The target is small ribosomal subunit protein bS6 from Anaerolineae.

Target sequence: MRTYELTFIVATDVNEEELNGVVSQVQGWVEESSGKVVKTDHWGRRRLAYSIAEFNEGHYVSLDCELEQKALPELERNLKLAAHMLRYLLIRVGE

Starting binder sequence: MEIFFFYYNPRTGEFKRLTEEEYMALTDEEQDELEEKEGFIFFVSDEIRDEKDFNSSLAAALIERALARQ

Co-folded model of the target and the binder:
Amino acid sequence: MRTYELTFIVATDVNEEELNGVVSQVQGWVEESSGKVVKTDHWGRRRLAYSIAEFNEGHYVSLDCELEQKALPELERNLKLAAHMLRYLLIRVGE
Amino acid sequence: MEIFFFYYNPRTGEFKRLTEEEYMALTDEEQDELEEKEGFIFFVSDEIRDEKDFNSSLAAALIERALARQ
């Protein structure tokens, strides 16, 4: 198990219920990979450095996760197919 | 669809892109050596295909922010 920060950006054409659904889906993929979501942090609506798919803003969310290194490929495959997701970044954080 | 895994060394500028096969071939000890001894930062992002696009990416900006908090 190692600690990662998964930051993702959700399109702003969703309502609050749809946003929460995307967040729950991502949390579920972490848990389905035998991982653990330690913390969820909503950064709120923020401007993008450049437009993505005609969006100038996005809903920024981060998860602090514990995951096995071998679980990451399947998690990334799910993230690449996620609806309403503009971008994701997963980084390993220091101990 | 193709997925990639990345290591970036902010001290040297070295950038590594791994396929899933190359990533899965790394042992936990080899990953620890890259990160703890050699100073690489591990990341995965849908924005980046290679080093050419990294410096102006959202991924680079978020990694810089994370480093500044250390």

All structures and binding effects described here are predicted by computation, and none has been measured in the laboratory.

The first design puts valine in place of the binder's Phe5, leucine in place of Glu47 and leucine in place of Ile63. The combination is predicted to be neutral, and the starting binder remains the parent, the design on which the next mutations are made. Val5 gives up the phenylalanine's contacts with target Leu72 and Pro73, and Leu63 loses target Ile91. Leu47 still lies against target Arg87 but cannot hydrogen-bond to target Tyr50. These contacts may be dispensable, or a new one between binder Ser45 and target Leu89 may offset them.

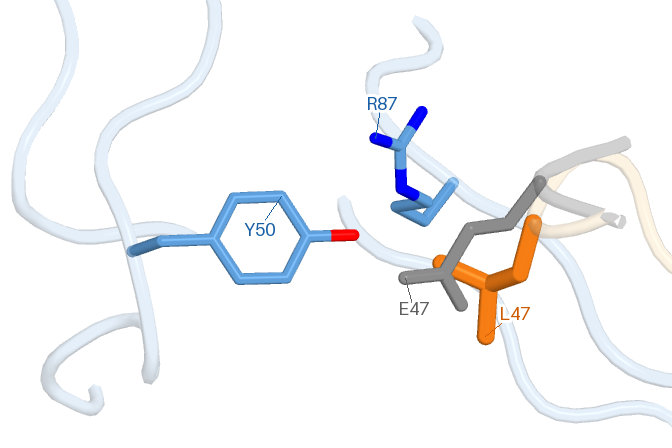
Leucine in place of Glu47 near target Tyr50 and Arg87, with the old side chain gray, the new one orange and target residues blue. Only one of the repeated predictions is pictured each time, with dashes for its possible hydrogen bonds; some don't hold up in repeat predictions, and the text doesn't count them.

With threonine in place of Val44, asparagine in place of Asp46 and proline in place of Leu58, the design is a better predicted binder and becomes the parent. Position 44 lies in a binder strand that pairs with the target's backbone at Leu90. Threonine keeps that pairing and valine's branched shape, while its hydroxyl adds a hydrogen bond to target Glu76. In the following loop, aspartate bonded to the target backbone at Tyr88; asparagine, whose amide can donate hydrogen bonds, reaches the backbone at Leu86 as well. Pro58 rests on target Tyr50 as leucine did. The new polar bonds plausibly explain the gain, though no mutation is tested alone.

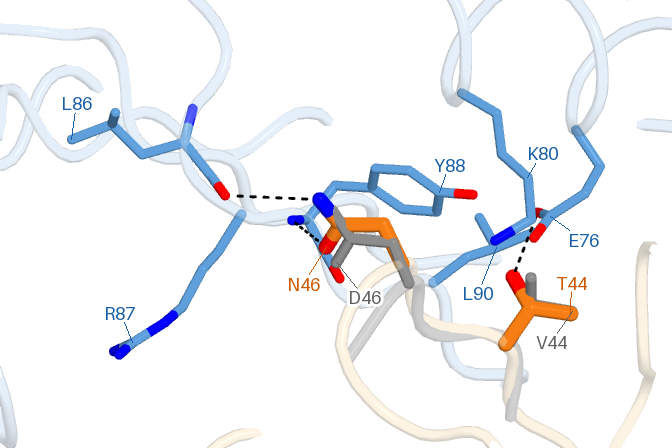
Asparagine in place of Asp46 and threonine in place of Val44, with target Glu76, Lys80, Leu86, Arg87, Tyr88 and Leu90.

Valine in place of Asp28, together with aspartate in place of Ala66, is predicted to be deleterious. Position 28 only grazes the target either way. Asp66, however, brings a negative charge close to target Glu5, and the salt bridge from binder Arg69 to that glutamate disappears. Repulsion is a likely contributor.

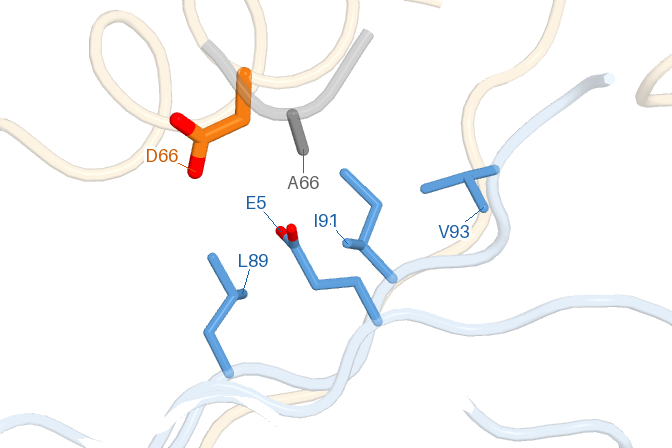
Aspartate in place of Ala66, with target Glu5, Leu89, Ile91 and Val93.

The next design has tyrosine in place of Glu20, methionine in place of Thr44 and leucine in place of Ala66. It comes out behind in the prediction. Tyr20, in the binder's first helix, still touches target Pro73 but lacks the glutamate's salt bridge to target Arg77. Met44 trades the hydrogen bond to target Glu76 for packing against target Leu72 and Leu90, and Leu66 reaches target Leu89 and Ile91. The added hydrophobic contact apparently does not repay the lost polar bonds.

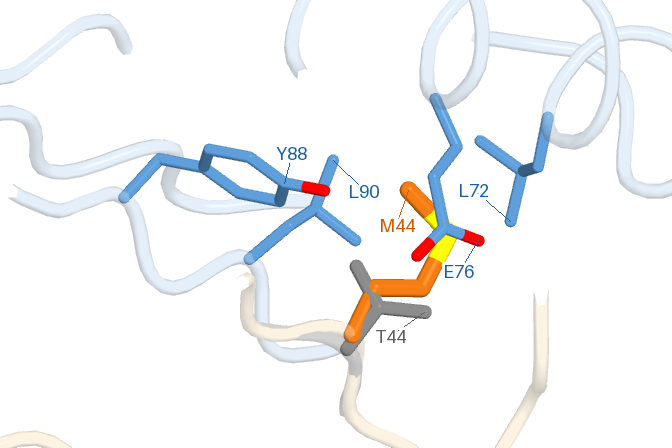
Methionine in place of Thr44, with target Leu72, Glu76, Tyr88 and Leu90.

Alanine in place of Glu2 and isoleucine in place of Ala66 make no appreciable difference to the prediction, so the parent stays. Position 2 hardly meets the target with either side chain. Ile66 settles against target Glu5 and Ile91, which alanine only brushed, suggesting that there is room here but little reward for filling it.

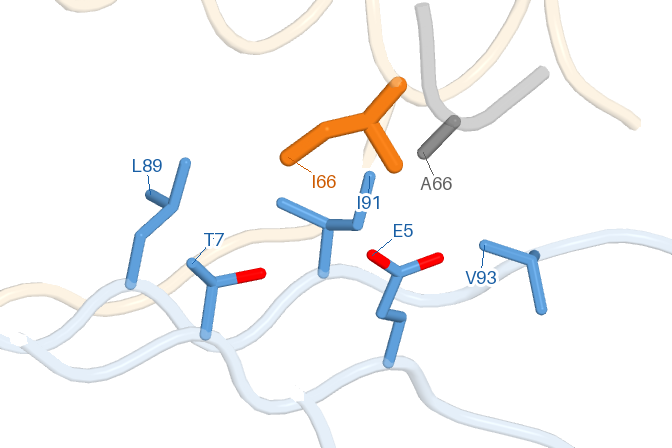
Isoleucine in place of Ala66, with target Glu5, Thr7, Leu89, Ile91 and Val93.

A design with glutamate in place of Asp32, alanine in place of Phe43 and alanine in place of Ser57 is a much poorer predicted binder. The ring of Phe43 covered target Leu89 and Ile91, a hydrophobic patch that a methyl group can scarcely reach, and binder Ile63 also loses its hold on that isoleucine. Glu32 keeps the aspartate's charge but not its salt bridge to target Arg2. Position 57 has no lasting contact before or after, so the other two mutations are the likelier causes.

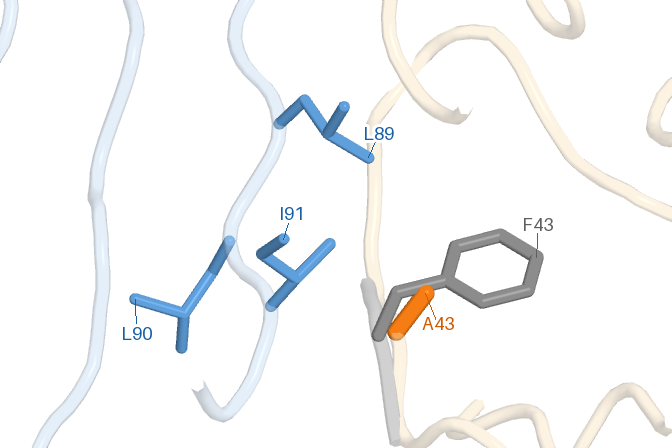
Alanine in place of Phe43, with target Leu89, Leu90 and Ile91.

Isoleucine in place of Gln31, aspartate in place of Asn46 and tryptophan in place of Pro58 leave the design far behind in the prediction. Ile31 cannot make the glutamine's hydrogen bond to target Arg2, and binder Glu35 loses its salt bridge to the same arginine. Asp46 stays against target Arg87 and Tyr88 but no longer bonds to the target backbone. Trp58 spreads well beyond target Tyr50, onto Ile9 and Arg87 through Leu89, yet that broader contact does not rescue the design.

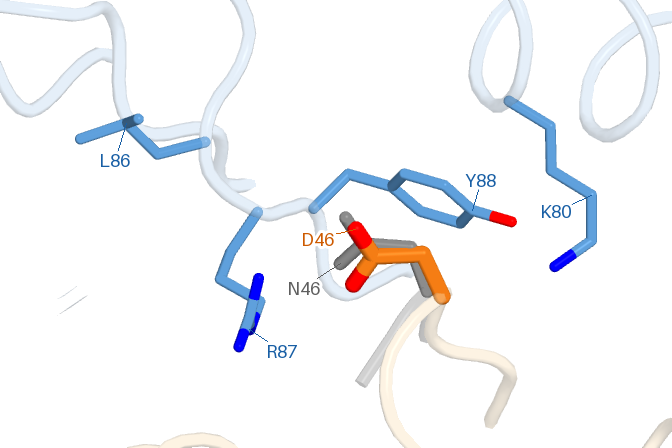
Aspartate in place of Asn46, with target Lys80, Leu86, Arg87 and Tyr88.

Arginine in place of Glu20, glutamine in place of Glu35 and aspartate in place of Asn46 are together predicted to be strongly deleterious. The charge reversal at position 20 ends the salt bridge to target Arg77. Uncharged Gln35 gives up salt bridges to target Arg2 and Arg92 for a hydrogen bond to the target backbone at Val93. Asp46 bonds to the backbone of target Tyr88 but not Leu86. The binder also shifts on the target, perhaps because acidic residues helped to hold it between these arginines.

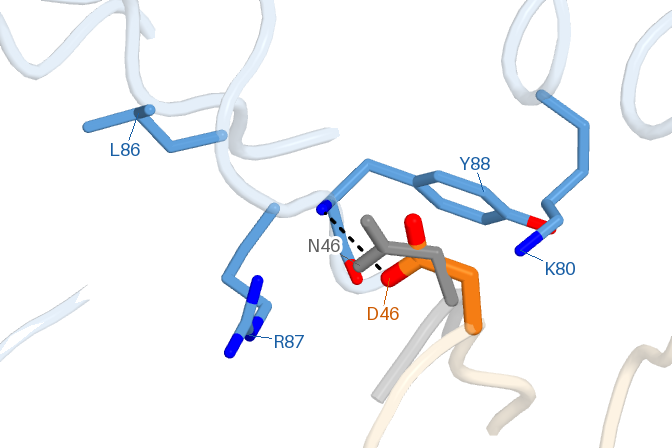
Aspartate in place of Asn46, shown beside target Lys80, Leu86, Arg87 and Tyr88.

Putting isoleucine in place of Met1, alanine in place of Thr44 and glycine in place of Gln70 gives a poorer predicted binder. Ile1 retains target Lys80 and Leu81 but loses Arg77, and Gly70 lets go of target Val93. Ala44 preserves the strand pairing but neither touches nor bonds to target Glu76. As with methionine, an intact backbone pairing does not seem to be all that this position offers.

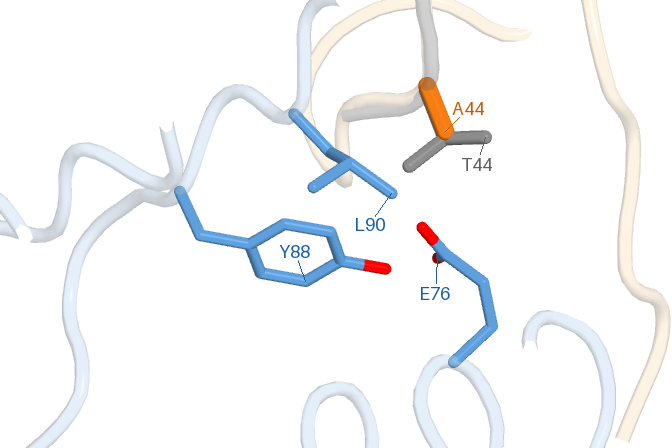
Alanine in place of Thr44, with target Glu76, Tyr88 and Leu90.

The design carrying arginine in place of Ile3, alanine in place of Leu62 and lysine in place of Ile63 falls behind in the prediction. Ile3 lay along a target helix, against Pro73, Glu76, Arg77 and Lys80. Arg3 gains a salt bridge to target Glu76 and a hydrogen bond to the backbone of target Pro73, but it also brings positive charge to an already basic stretch. Ala62 still touches target Leu89, whereas Lys63 leaves target Ile91. Weaker hydrophobic packing may outweigh the new bonds.

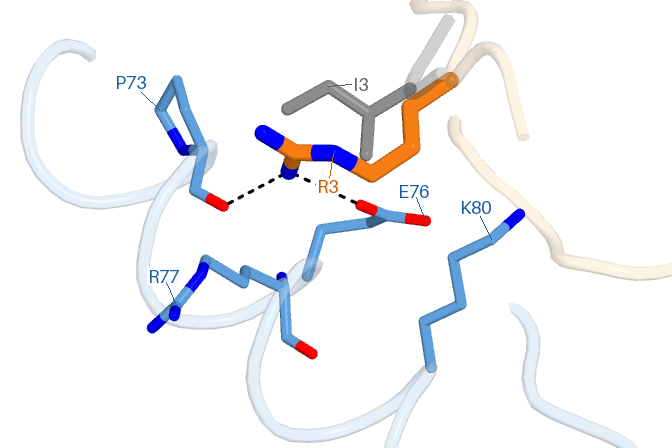
Arginine in place of Ile3, with target Pro73, Glu76, Arg77 and Lys80.

Leucine in place of Ile3, aspartate in place of Ala59 and tyrosine in place of Arg69 are predicted to be deleterious as a set. Leu3 meets the same target residues as isoleucine. Asp59 only skims the target, though it puts a charge near hydrophobic Leu89 there. The clearest loss is at position 69, where tyrosine forms no stable contact and the salt bridge to target Glu5 is gone.

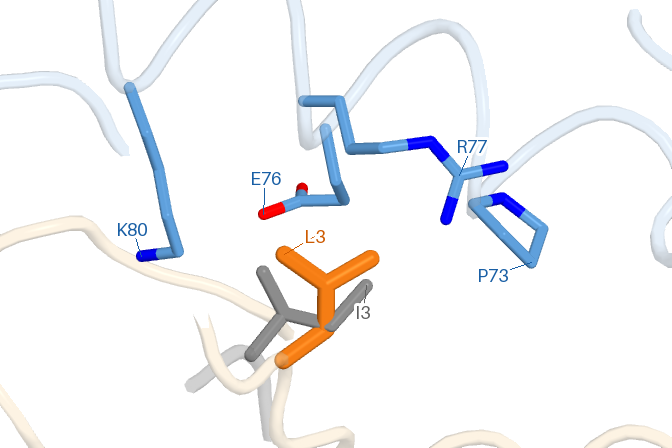
Leucine in place of Ile3, with target Pro73, Glu76, Arg77 and Lys80.

With threonine in place of Glu20 and arginine in place of Phe42, the design is a far poorer predicted binder. Phe42 nestled among target Tyr4, Leu72 and Arg92 and paired its backbone with that of Arg92. Arg42 keeps only the tyrosine contact, probably because a flexible, positive side chain suits a largely hydrophobic site beside an arginine poorly. Binder Gln31 and Glu35 lose their bonds to target Arg2, and Thr20 cannot form the salt bridge to target Arg77.

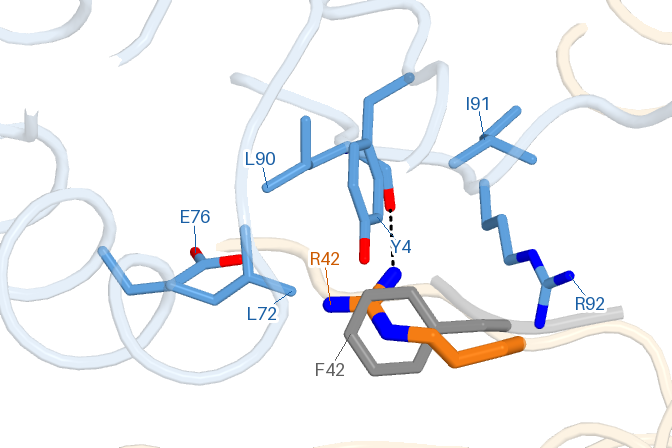
Arginine in place of Phe42, with target Tyr4, Leu72, Glu76, Leu90, Ile91 and Arg92.

Proline in place of Ile41 and arginine in place of Asn46 put the design well behind in the prediction, by a large margin. Position 41 has little target contact either way, but proline lacks a backbone NH and could distort the pairing strand. Arg46 loses the asparagine's packing and its bonds to the target backbone at Leu86 and Tyr88. Its length and charge may both be unwelcome near target Lys80 and Arg87.

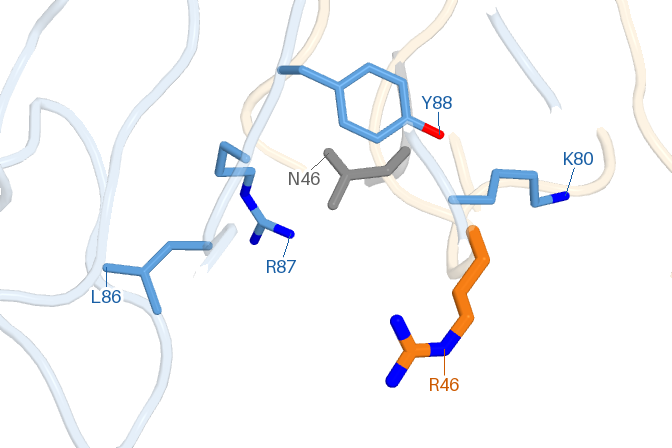
Arginine in place of Asn46, with target Lys80, Leu86, Arg87 and Tyr88.

Glutamate in place of Asp28 and aspartate in place of Glu47 are predicted to be beneficial, and this design becomes the parent. Both mutations keep the charge and change the reach. In the previous parent Glu47 merely leaned on target Arg87; the shorter Asp47 forms a salt bridge with it and hydrogen-bonds to target Tyr50. Glu28, in the binder's second helix, goes from slight contact to packing on target Gln69, with its backbone bonded to target Arg2, although it approaches the like charge of target Glu68. Either mutation or both could supply the gain.

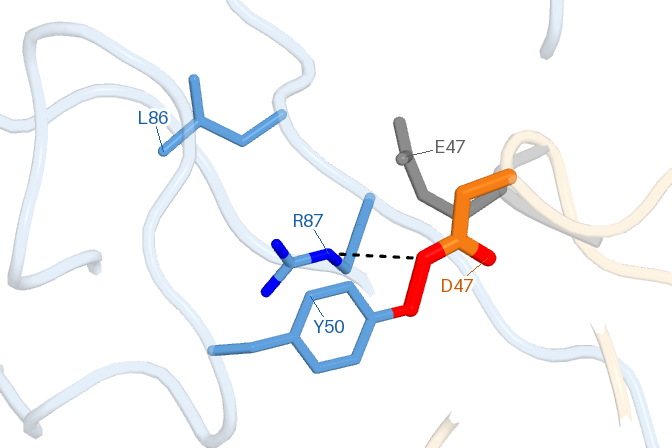
Aspartate in place of Glu47, with target Tyr50, Leu86 and Arg87.

Glutamine in place of Glu20 with alanine in place of Arg69 yields a poorer predicted binder than the new parent. Gln20 keeps the contact with target Pro73, but its salt bridge to target Arg77 becomes an ordinary hydrogen bond. Ala69 loses both the salt bridge to target Glu5 and the packing against target Trp43. The result suggests that charge pairing matters at one or both sites.

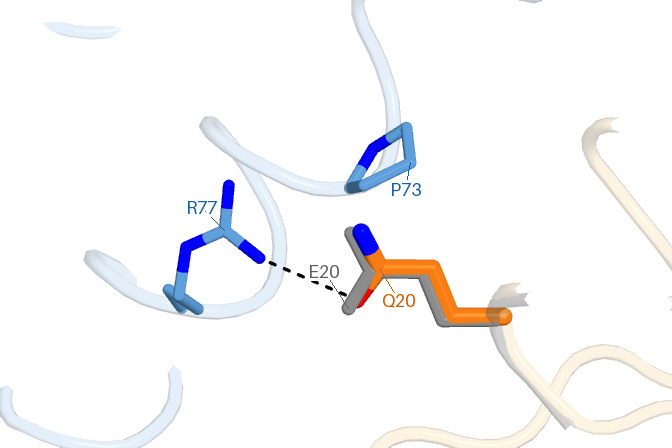
Glutamine in place of Glu20, with target Pro73 and Arg77.

Histidine in place of Phe43, methionine in place of Asn46 and aspartate in place of Ile63 are predicted to be highly deleterious. The smaller, more polar His43 holds target Ile91 but loses Leu89, and Asp63 drops away from target Ile91, so the hydrophobic patch is less well covered. Met46 bonds to target Tyr88 through its own backbone, but its side chain cannot replace the amide, and the bond to target Leu86 is lost.

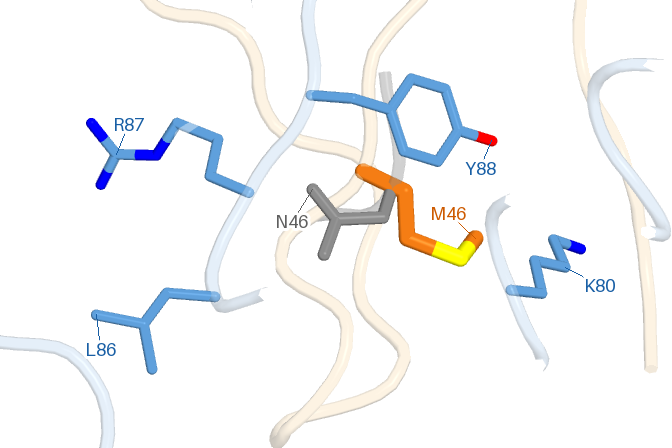
Methionine in place of Asn46, with target Lys80, Leu86, Arg87 and Tyr88.

The best design overall carries glutamate in place of Asp28, threonine in place of Val44, asparagine in place of Asp46, aspartate in place of Glu47 and proline in place of Leu58. It is a far better predicted binder than the starting sequence, and its interface is modelled with confidence.

Final binder sequence: MEIFFFYYNPRTGEFKRLTEEEYMALTEEEQDELEEKEGFIFFTSNDIRDEKDFNSSPAAALIERALARQ

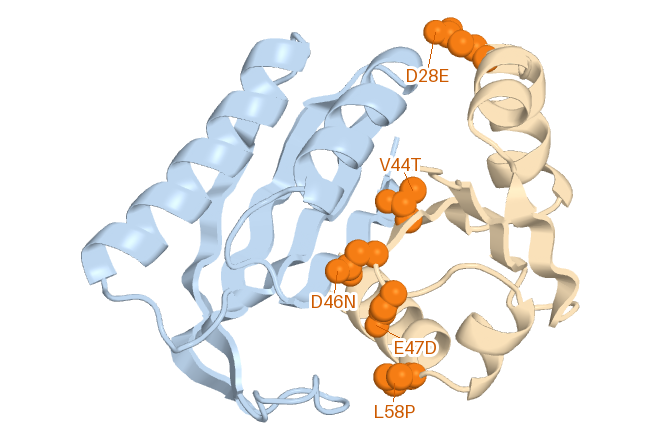
The whole final complex, with the target pale blue, the binder pale orange and the side chains that differ from the start as orange spheres.

Because the mutations come in groups, preferences at single positions are inferences. The predictions favor a binder strand paired with target Leu90 and Arg92, with large hydrophobic rings at binder positions 42 and 43: one among target Tyr4, Leu72 and Arg92, the other over target Leu89 and Ile91. Short polar side chains do best just beyond them, with Thr44 bonding to target Glu76, Asn46 to the target backbone at Leu86 and Tyr88, and Asp47 to target Tyr50 and Arg87.

Around this core, the predictions favor complementary charges: binder Glu20 for target Arg77, binder Asp32 and Glu35 for target Arg2, Glu35 also for target Arg92, and binder Arg69 for target Glu5. They also favor keeping the hydrogen bond from binder Gln31 to target Arg2, glutamate at binder position 28 and hydrophobic residues at 3 and 63. They disfavor small or polar replacements for the two central phenylalanines, proline at binder position 41, an acid at 66, and the loss of Glu20 or Asn46. Extra bulk at binder positions 44, 58 or 66 adds contact, but no design carrying it comes out ahead in the prediction.